# Changing a minibinder against a Marinomonas MIF family protein

The target is a macrophage migration inhibitory factor (MIF) family protein from Marinomonas.

Target sequence: MFRIRVRGLPFEDLEFLSERLIRKLASLTDLPASLFTLEYEKSIYLSVAGASSGFPYFEISWLNSSPQLKPKIATSIEELVRTAVEPQQEIVVVFHDIDEQNYFKNGKHV

Starting binder sequence: SVAEEAVETFEYTGRHFLKALRRAVRSGDPEEVARVVRRYAKRFKNSVPLYKRKLREERERRRRGGR

Backbone model:
Amino acid sequence: MFRIRVRGLPFEDLEFLSERLIRKLASLTDLPASLFTLEYEKSIYLSVAGASSGFPYFEISWLNSSPQLKPKIATSIEELVRTAVEPQQEIVVVFHDIDEQNYFKNGKHV
Amino acid sequence: SVAEEAVETFEYTGRHFLKALRRAVRSGDPEEVARVVRRYAKRFKNSVPLYKRKLREERERRRRGGR
């Protein structure tokens, strides 16, 4: 299970990036692409000056993660997203490691 | 190489551009055509500084012996 939740990026940009994103991450992890889910989340960013445009924010929930791959995954995401955003735009990637004991599918451990 | 990777990126962007443009034309909405053109112009433009950065990093790695 490898779930990618994305905020702060317009839907049309995430849709444009989706094929390359899933293929690249599946290749880096040596996992079948069918284990990957990509979710678009609309959100409103707030600051001291009121509403803001925010920034691309990727949350990755990864069952039985490989910590040594995280830097390469993060840089690969940045490089792909950079084709759709301005050069100075911050791009954030966060990992949530999932233990088997905390993951159930159809009511059962996987 | 970085150069081959850049070509792959421009080919991907171009393929998706043509697909989106054809869909917009079939919709009959000239505003949708304009939106597609502006969107893809930005994507092509944004790829230039990315690959300039990657080429610079590649040359620096080769000078340092790839540690």
């Amino acid at each position: 299970m490898f779930r990618i939740r994305v905020r702060g990026l317009p839907f049309e940009d995430l849709e444009f990036l989706s094929e390359r994103l899933i293929r690249k991450l599946a290749s880096l992890t040596d996992l079948p692409a069918s284990l990957f889910t990509l979710e678009y989340e609309k959100s409103i960013y707030l600051s001291v000056a009121g509403a803001s445009s925010g920034f691309p924010y990727f949350e990755i929930s990864w069952l039985n993660s490989s910590p040594q791959l995280k830097p390469k995954i993060a840089t690969s995401i940045e490089e792909l997203v950079r084709t759709a955003v301005e050069p100075q735009q911050e791009i954030v990637v966060v990992f949530h490691d999932i233990d088997e004991q905390n993951y159930f599918k159809n009511g059962k451990h996987v | 190489s970085v150069a081959e990777e850049a070509v792959e990126t421009f080919e991907y962007t171009g393929r998706h551009f043509l697909k989106a443009l054809r869909r917009a034309v079939r919709s009959g909405d000239p505003e949708e055509v304009a939106r597609v053109v502006r969107r893809y112009a930005k994507r092509f433009k944004n790829s230039v500084p990315l690959y300039k950065r990657k080429l610079r990093e590649e040359r620096e790695r080769r000078r340092r012996g790839g540690r």

All structures here, and all verdicts on whether a change strengthens, weakens or maintains binding, are computed rather than measured.

## H16→N

Q: H16, in the binder's first helix, rests against target F16. Following H16→N, how does the binder compare with the parent sequence, meaning the best design so far?

A: It is predicted to bind worse, so the change is dropped. The variant has no reliable placement on the target. In this sequence, the histidine ring may supply support that the other contacts cannot make up.

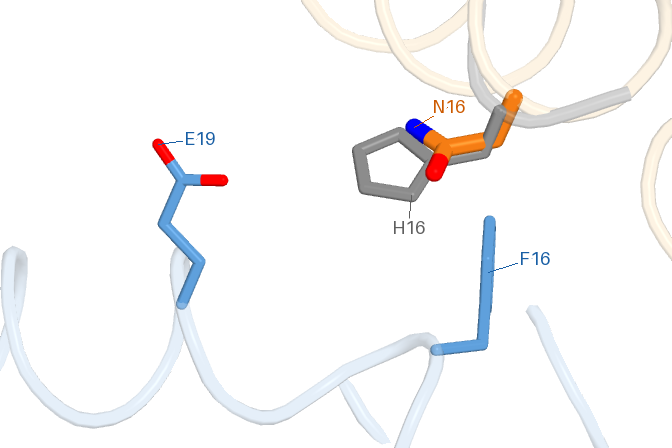
H16→N near target F16 and E19, with the old side chain gray, the new one orange and target residues blue. Throughout, dashed lines are the polar contacts of just the one model drawn; the discussion ignores those that don't recur across predictions.

## R39→Y

Q: R39, in the binder's second helix, lies against target E12. Does the R39→Y variant hold on to the target more tightly?

A: Seemingly not; its predicted grip loosens greatly, and the parent sequence stays. No dependable bound structure emerges. A flexible, positive side chain probably suits the acidic surroundings of target E12 and D13 better than a neutral ring.

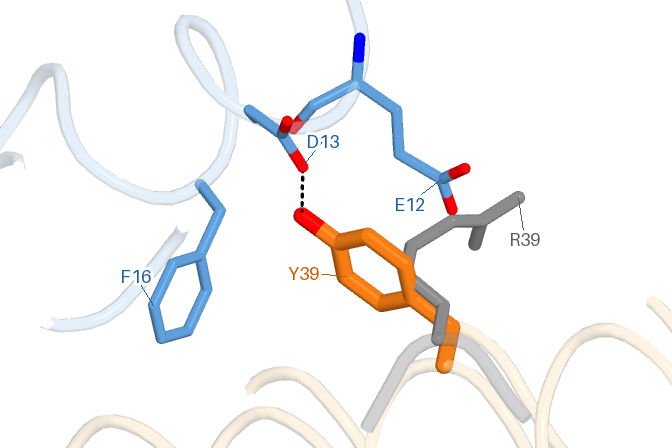
R39→Y beside target E12, D13 and F16.

## R43→E/S47→T

Q: Binder R43 forms a salt bridge with target D13, hydrogen-bonds to the E12 backbone and leans on F16. Binder S47 only grazes target T83. How would you characterise the binding outcome of R43→E/S47→T?

A: Severely impaired binding is predicted, and neither change is kept. The new contacts are uncertain. Placing a negative charge beside two acidic target residues is a likely cause, though the threonine's share cannot be separated out.

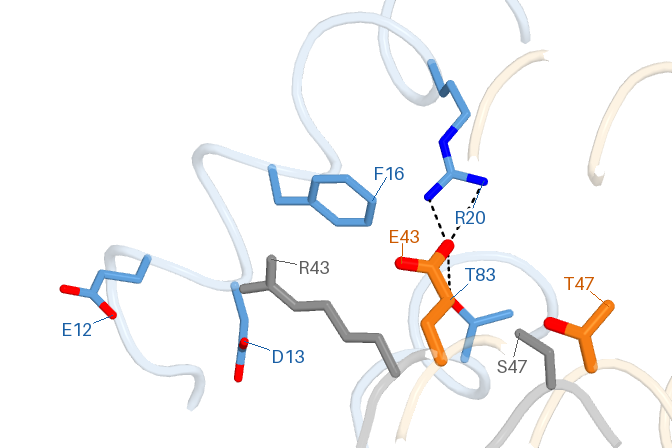
R43→E/S47→T with target E12, D13, F16, R20 and T83.

## R43→M

Q: Here binder R43, the partner of target E12, D13 and F16, changes alone. Can you tell me how binding shifts, if at all, with R43→M?

A: Predicted binding shifts downward, so arginine remains. The complex cannot be modelled with confidence. Methionine could still offer a nonpolar surface to target F16, but presumably cannot replace the polar bonds to E12 and D13.

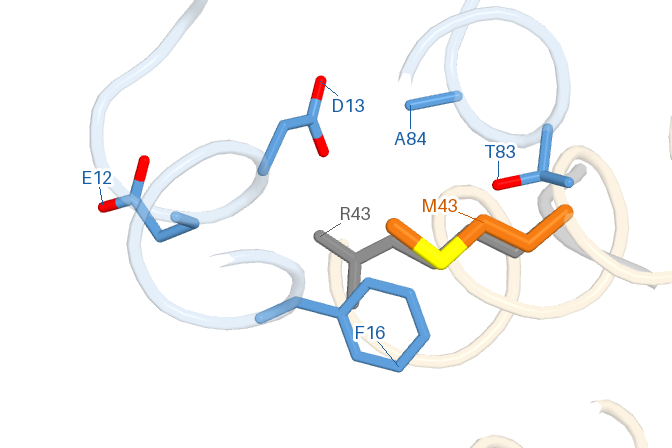
R43→M among target E12, D13, F16, T83 and A84.

## V37→L/K42→R

Q: In the binder's second helix, V37 has no lasting target contact, while K42 skims target T83, A84 and E86. Is V37→L/K42→R neutral as far as binding goes?

A: No, it is predicted to be detrimental and is set aside. Binder R42 gains a salt bridge with target D13 and a hydrogen bond to the A84 backbone, and binder T9 settles against target R20. However, binder R53 loses its salt bridge with target E78. That loss, or the larger leucine's effect on the binder's fold, may outweigh the gains.

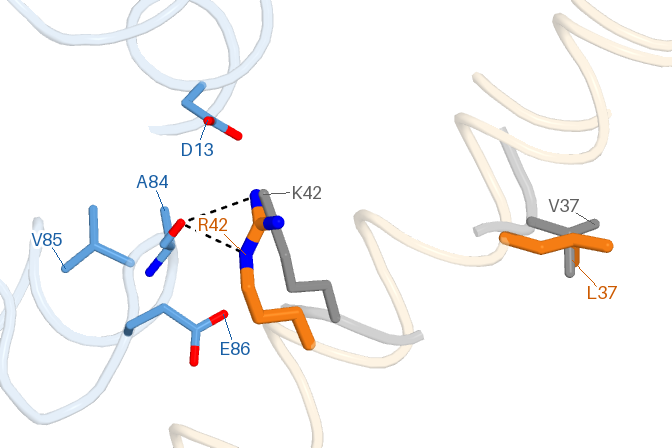
V37→L/K42→R with target D13, A84, V85 and E86.

## Y12→M

Q: Y12, in the binder's first helix, nestles against target F16, E19 and R20 and hydrogen-bonds to the F16 backbone. Following Y12→M, how does the binder compare with the parent sequence?

A: It is expected to bind far worse, and tyrosine stays. No trustworthy binding arrangement appears. Methionine has neither a broad ring nor a hydroxyl, so it probably gives up both close packing and the hydrogen bond.

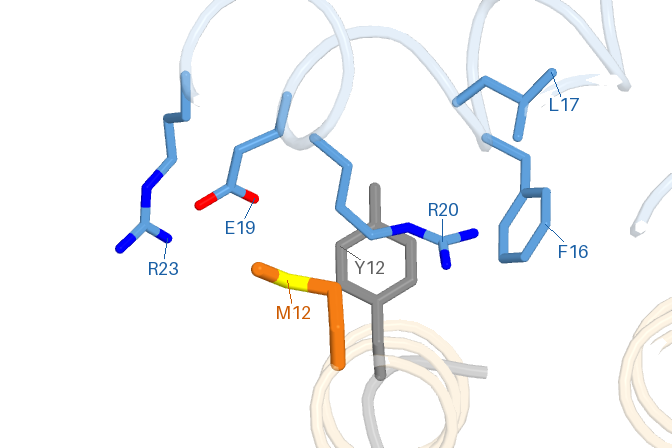
Y12→M near target F16, L17, E19, R20 and R23.

## Y12→I/Y40→F

Q: Binder Y12 contacts target F16, E19 and R20, and binder Y40 meets the same F16 from the second helix. Does the Y12→I/Y40→F variant hold on more tightly?

A: Seemingly not; its computed grip is much looser, and the pair is discarded. Its position on the target is unresolved. Losing the binder's Y12 could be explanation enough, given the methionine result, so this says little about Y40→F itself.

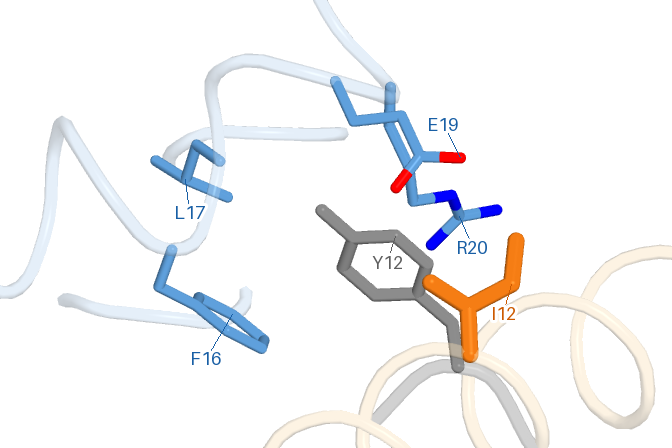
Y12→I, with the variant laid onto the earlier design's pose, near target F16, L17, E19 and R20.

## T9→F/Y12→F

Q: Binder T9 hydrogen-bonds to target R20, one helical turn from where binder Y12 meets target F16, E19 and R20. What is the binding outcome of T9→F/Y12→F?

A: Binding is predicted to be impaired, so the parent sequence stands. Binder F9 touches target T83, and binder F12 still lies against target F16 and R20, but both hydrogen bonds and the E19 contact disappear. New salt bridges join binder K42 to target D13 and binder K45 to target E86. These apparently fail to make up for the missing hydroxyls, although neither change is tested alone.

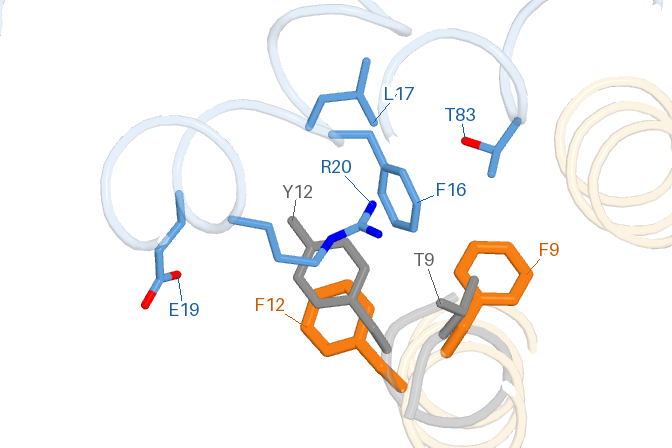
T9→F/Y12→F with target F16, L17, E19, R20 and T83.

## T13→I/R43→Y

Q: Binder T13 and R43 both touch target F16, and the arginine also bonds to target D13 and the E12 backbone. How does binding shift, if at all, with T13→I/R43→Y?

A: Predicted binding shifts upward, and this variant becomes the parent sequence. Binder I13 keeps the contact with target F16, while binder Y43 hydrogen-bonds to target D13 and fits against D13, F16 and A84. Binder K42 now forms a salt bridge with target D13, and both touches A84 and hydrogen-bonds to its backbone. The bridge from binder R53 to target E78 is lost.

Isoleucine may give target F16 a more hydrophobic neighbour, while tyrosine combines a ring with the polar bonding that methionine lacked. The credit belongs to the pair, since no variant isolates either.

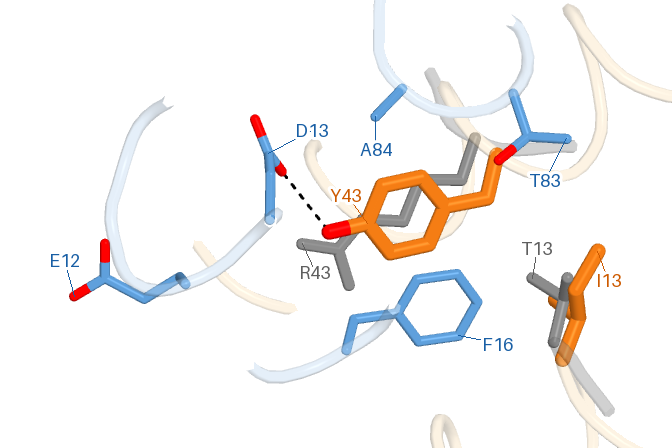
T13→I/R43→Y among target E12, D13, F16, T83 and A84.

## L55→M

Q: L55, in the binder's second helix, makes no consistent contact with the target. Following L55→M, how does the binder compare with the parent sequence?

A: It is predicted to bind better, and the change is carried forward. M55 makes no consistent contact either. Nearby, binder L50 gains contact with target R82, and binder R53 recovers its salt bridge with target E78 while nearing the similarly charged R82. The benefit may be indirect, through a small adjustment in how this helix sits.

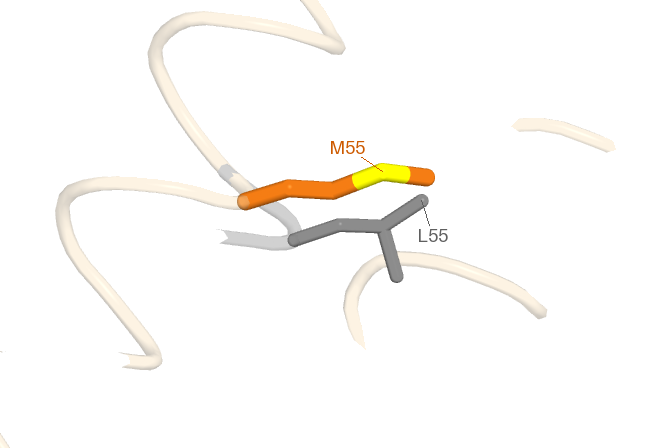
L55→M, with no target residue close enough to be drawn.

## H16→N

Q: Binder H16 still rests against target F16, now in a parent sequence carrying I13, Y43 and M55. Does the H16→N variant hold on more tightly here?

A: Seemingly yes; the modelled grip tightens, and N16 joins the parent sequence. Asparagine touches target F16 as histidine did, so the contacts do not explain the gain. The same change hurt the starting binder. Perhaps the altered neighbours around target F16 now secure it well enough for a smaller side chain to be useful.

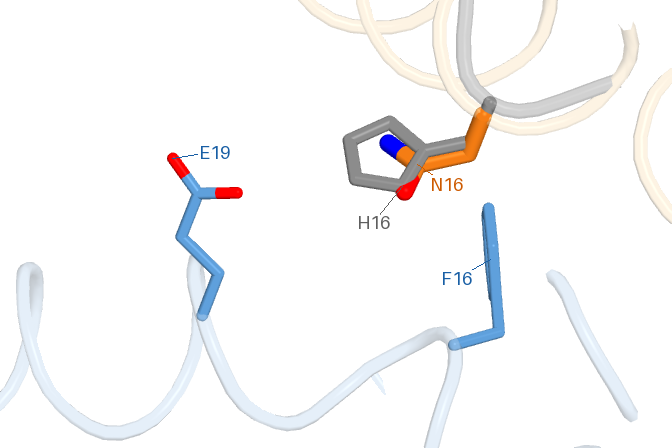
H16→N beside target F16 and E19.

## E8→I

Q: E8, in the binder's first helix, only brushes target R20. Is E8→I a neutral change for binding?

A: No, it is computed to be detrimental, and glutamate stays. I8 has no stable target contact. Binder T9 loses its hydrogen bond to target R20, and binder Y12 loses both its bond to the target F16 backbone and its contact with E19. An acidic residue near the target's positive R20 may help keep this stretch of helix aligned.

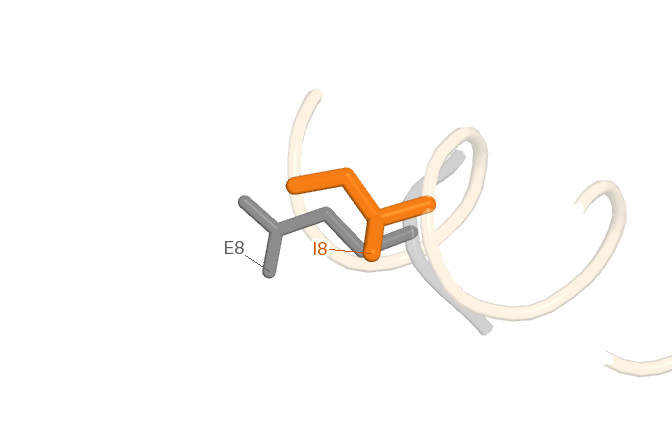
E8→I, with no target residue near enough to show.

## E8→D

Q: Binder E8, with its glancing contact to target R20, is now shortened by one carbon. How would you characterise the outcome of E8→D?

A: Predicted binding is essentially unchanged, and the parent sequence is retained. D8 also brushes target R20, and binder E57 no longer sits close to the similarly charged target E79. Taken with the isoleucine result, this suggests that charge or polarity matters more than length at binder position 8.

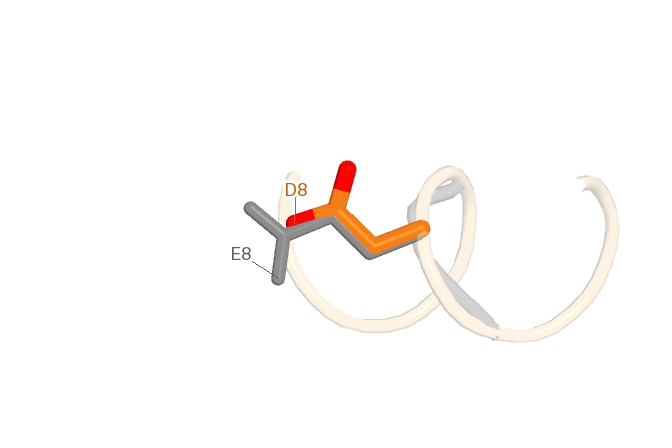
E8→D, with no target residue within drawing range.

## Y12→V/L50→Q

Q: Binder Y12 engages target F16, E19 and R20, while L50, in the binder's second helix, lies along target E79 and R82. Could you tell me how binding shifts, if at all, with Y12→V/L50→Q?

A: It shifts sharply downward in the prediction, and both changes are dropped. Binder V12 reaches only target R20. Binder Q50 hydrogen-bonds to the target E79 backbone and still touches R82. The links from binder T9 to target R20 and from binder R53 to target E78 vanish, as does R53's closeness to target R82. Losing the tyrosine probably does much of the harm, but glutamine may contribute.

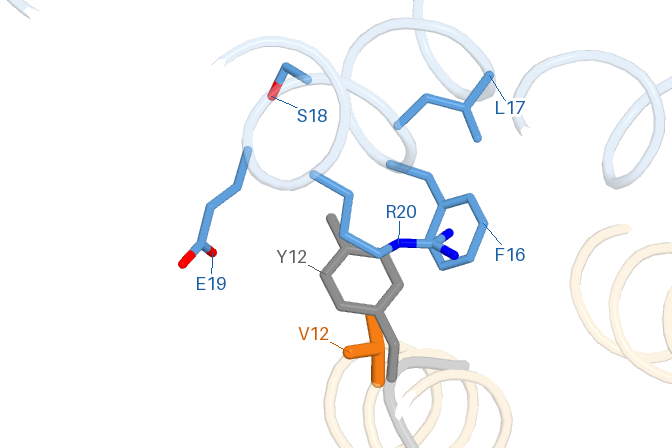
Y12→V near target F16, L17, S18, E19 and R20.

## L50→W

Q: Binder L50 sits against target E79 and R82. Is L50→W neutral as far as binding goes?

A: No, it is predicted to be highly detrimental, so leucine remains. Tryptophan touches the same target residues, and the contacts alone do not account for the drop. Its large, rigid ring may fit poorly against the target helix where leucine lies comfortably.

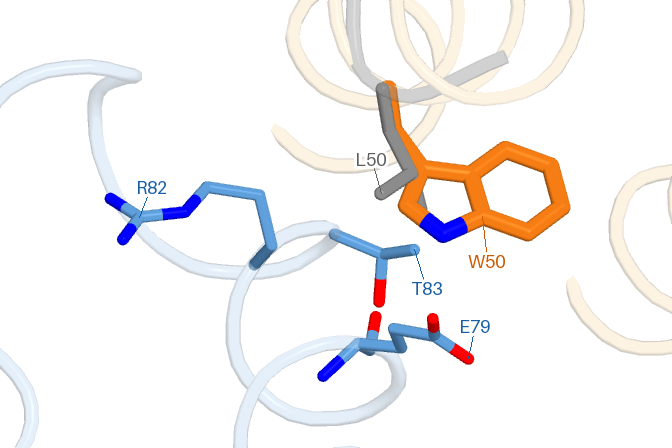
L50→W beside target E79, R82 and T83.

## P49→V

Q: P49, in the binder's second helix, touches P87 in a target loop. Following P49→V, how does the binder compare with the parent sequence?

A: It is expected to bind comparably, and the change is not adopted. Valine preserves the contact with target P87, while binder E57 is no longer close to target E79. A compact nonpolar side chain seems sufficient here, with no special need for proline's ring.

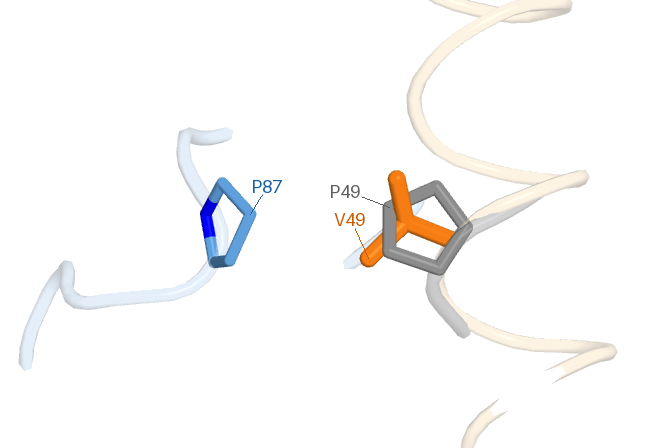
P49→V next to target P87.

## Y12→V/N46→K

Q: Binder Y12 contacts target F16, E19 and R20. N46, in the binder's second helix, rests on target T83 and hydrogen-bonds to the backbones of T83 and V85. Does the Y12→V/N46→K variant hold on more tightly?

A: Seemingly not; its predicted grip weakens greatly, and the parent sequence is kept. The variant finds no convincing position on the target. Valine cannot reproduce the tyrosine's contacts, and lysine is probably a poor substitute for a short amide bonded to the target backbone, but their separate costs are unknown.

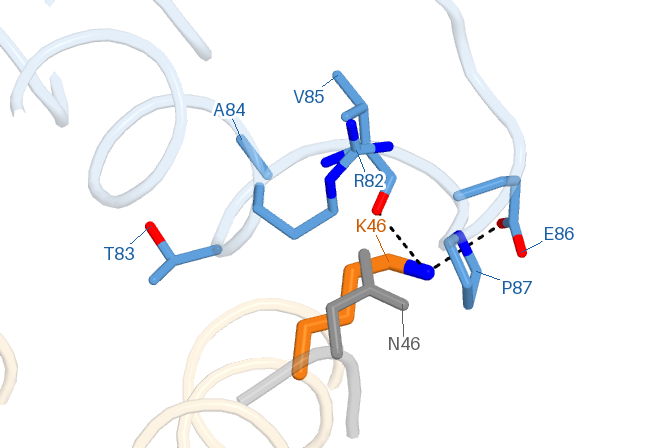
N46→K with target R82, T83, A84, V85, E86 and P87.

## T13→I/H16→N/R43→Y/L55→M

The best design overall carries these four changes. It is predicted to bind far better than the starting binder, and its interface is modelled with confidence.

Final binder sequence: SVAEEAVETFEYIGRNFLKALRRAVRSGDPEEVARVVRRYAKYFKNSVPLYKRKMREERERRRRGGR

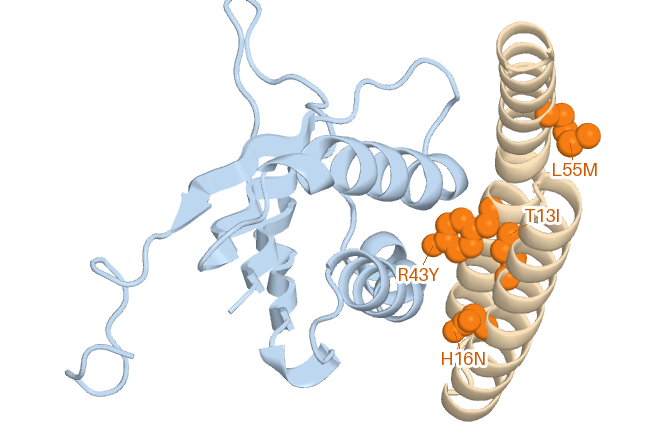
The whole final complex, with the target pale blue, the binder pale orange and the side chains that differ from the start as orange spheres.

## What this target wants from a binder

The predictions favor a binder that surrounds target F16, here with Y12, I13, N16, Y40 and Y43. The clearest preference is for tyrosine at binder position 12, offering a ring for packing and a hydroxyl for the target backbone. Every variant replacing it fares worse. Asparagine at binder position 16 is favored only in the sequence already carrying I13, Y43 and M55.

Near the acidic target E12 and D13, the predictions favor positive or hydrogen-bonding side chains: binder R39, K42 and Y43, the last tested only alongside I13. Near target R20, they favor an acidic residue at binder position 8, with T9 supplying a hydrogen bond.

Along target E78 to P87, the favored binder offers an amide at 46 for backbone bonds, a compact nonpolar residue at 49 and leucine at 50. Binder R53 and K54 pair with target E78 and E79, and binder M55 appears to help indirectly.

The predictions argue against tryptophan at binder position 50, tyrosine at 39, isoleucine at 8, and methionine or probably glutamate at 43. They also caution against trusting new contacts alone, since variants can gain salt bridges and still lose predicted binding.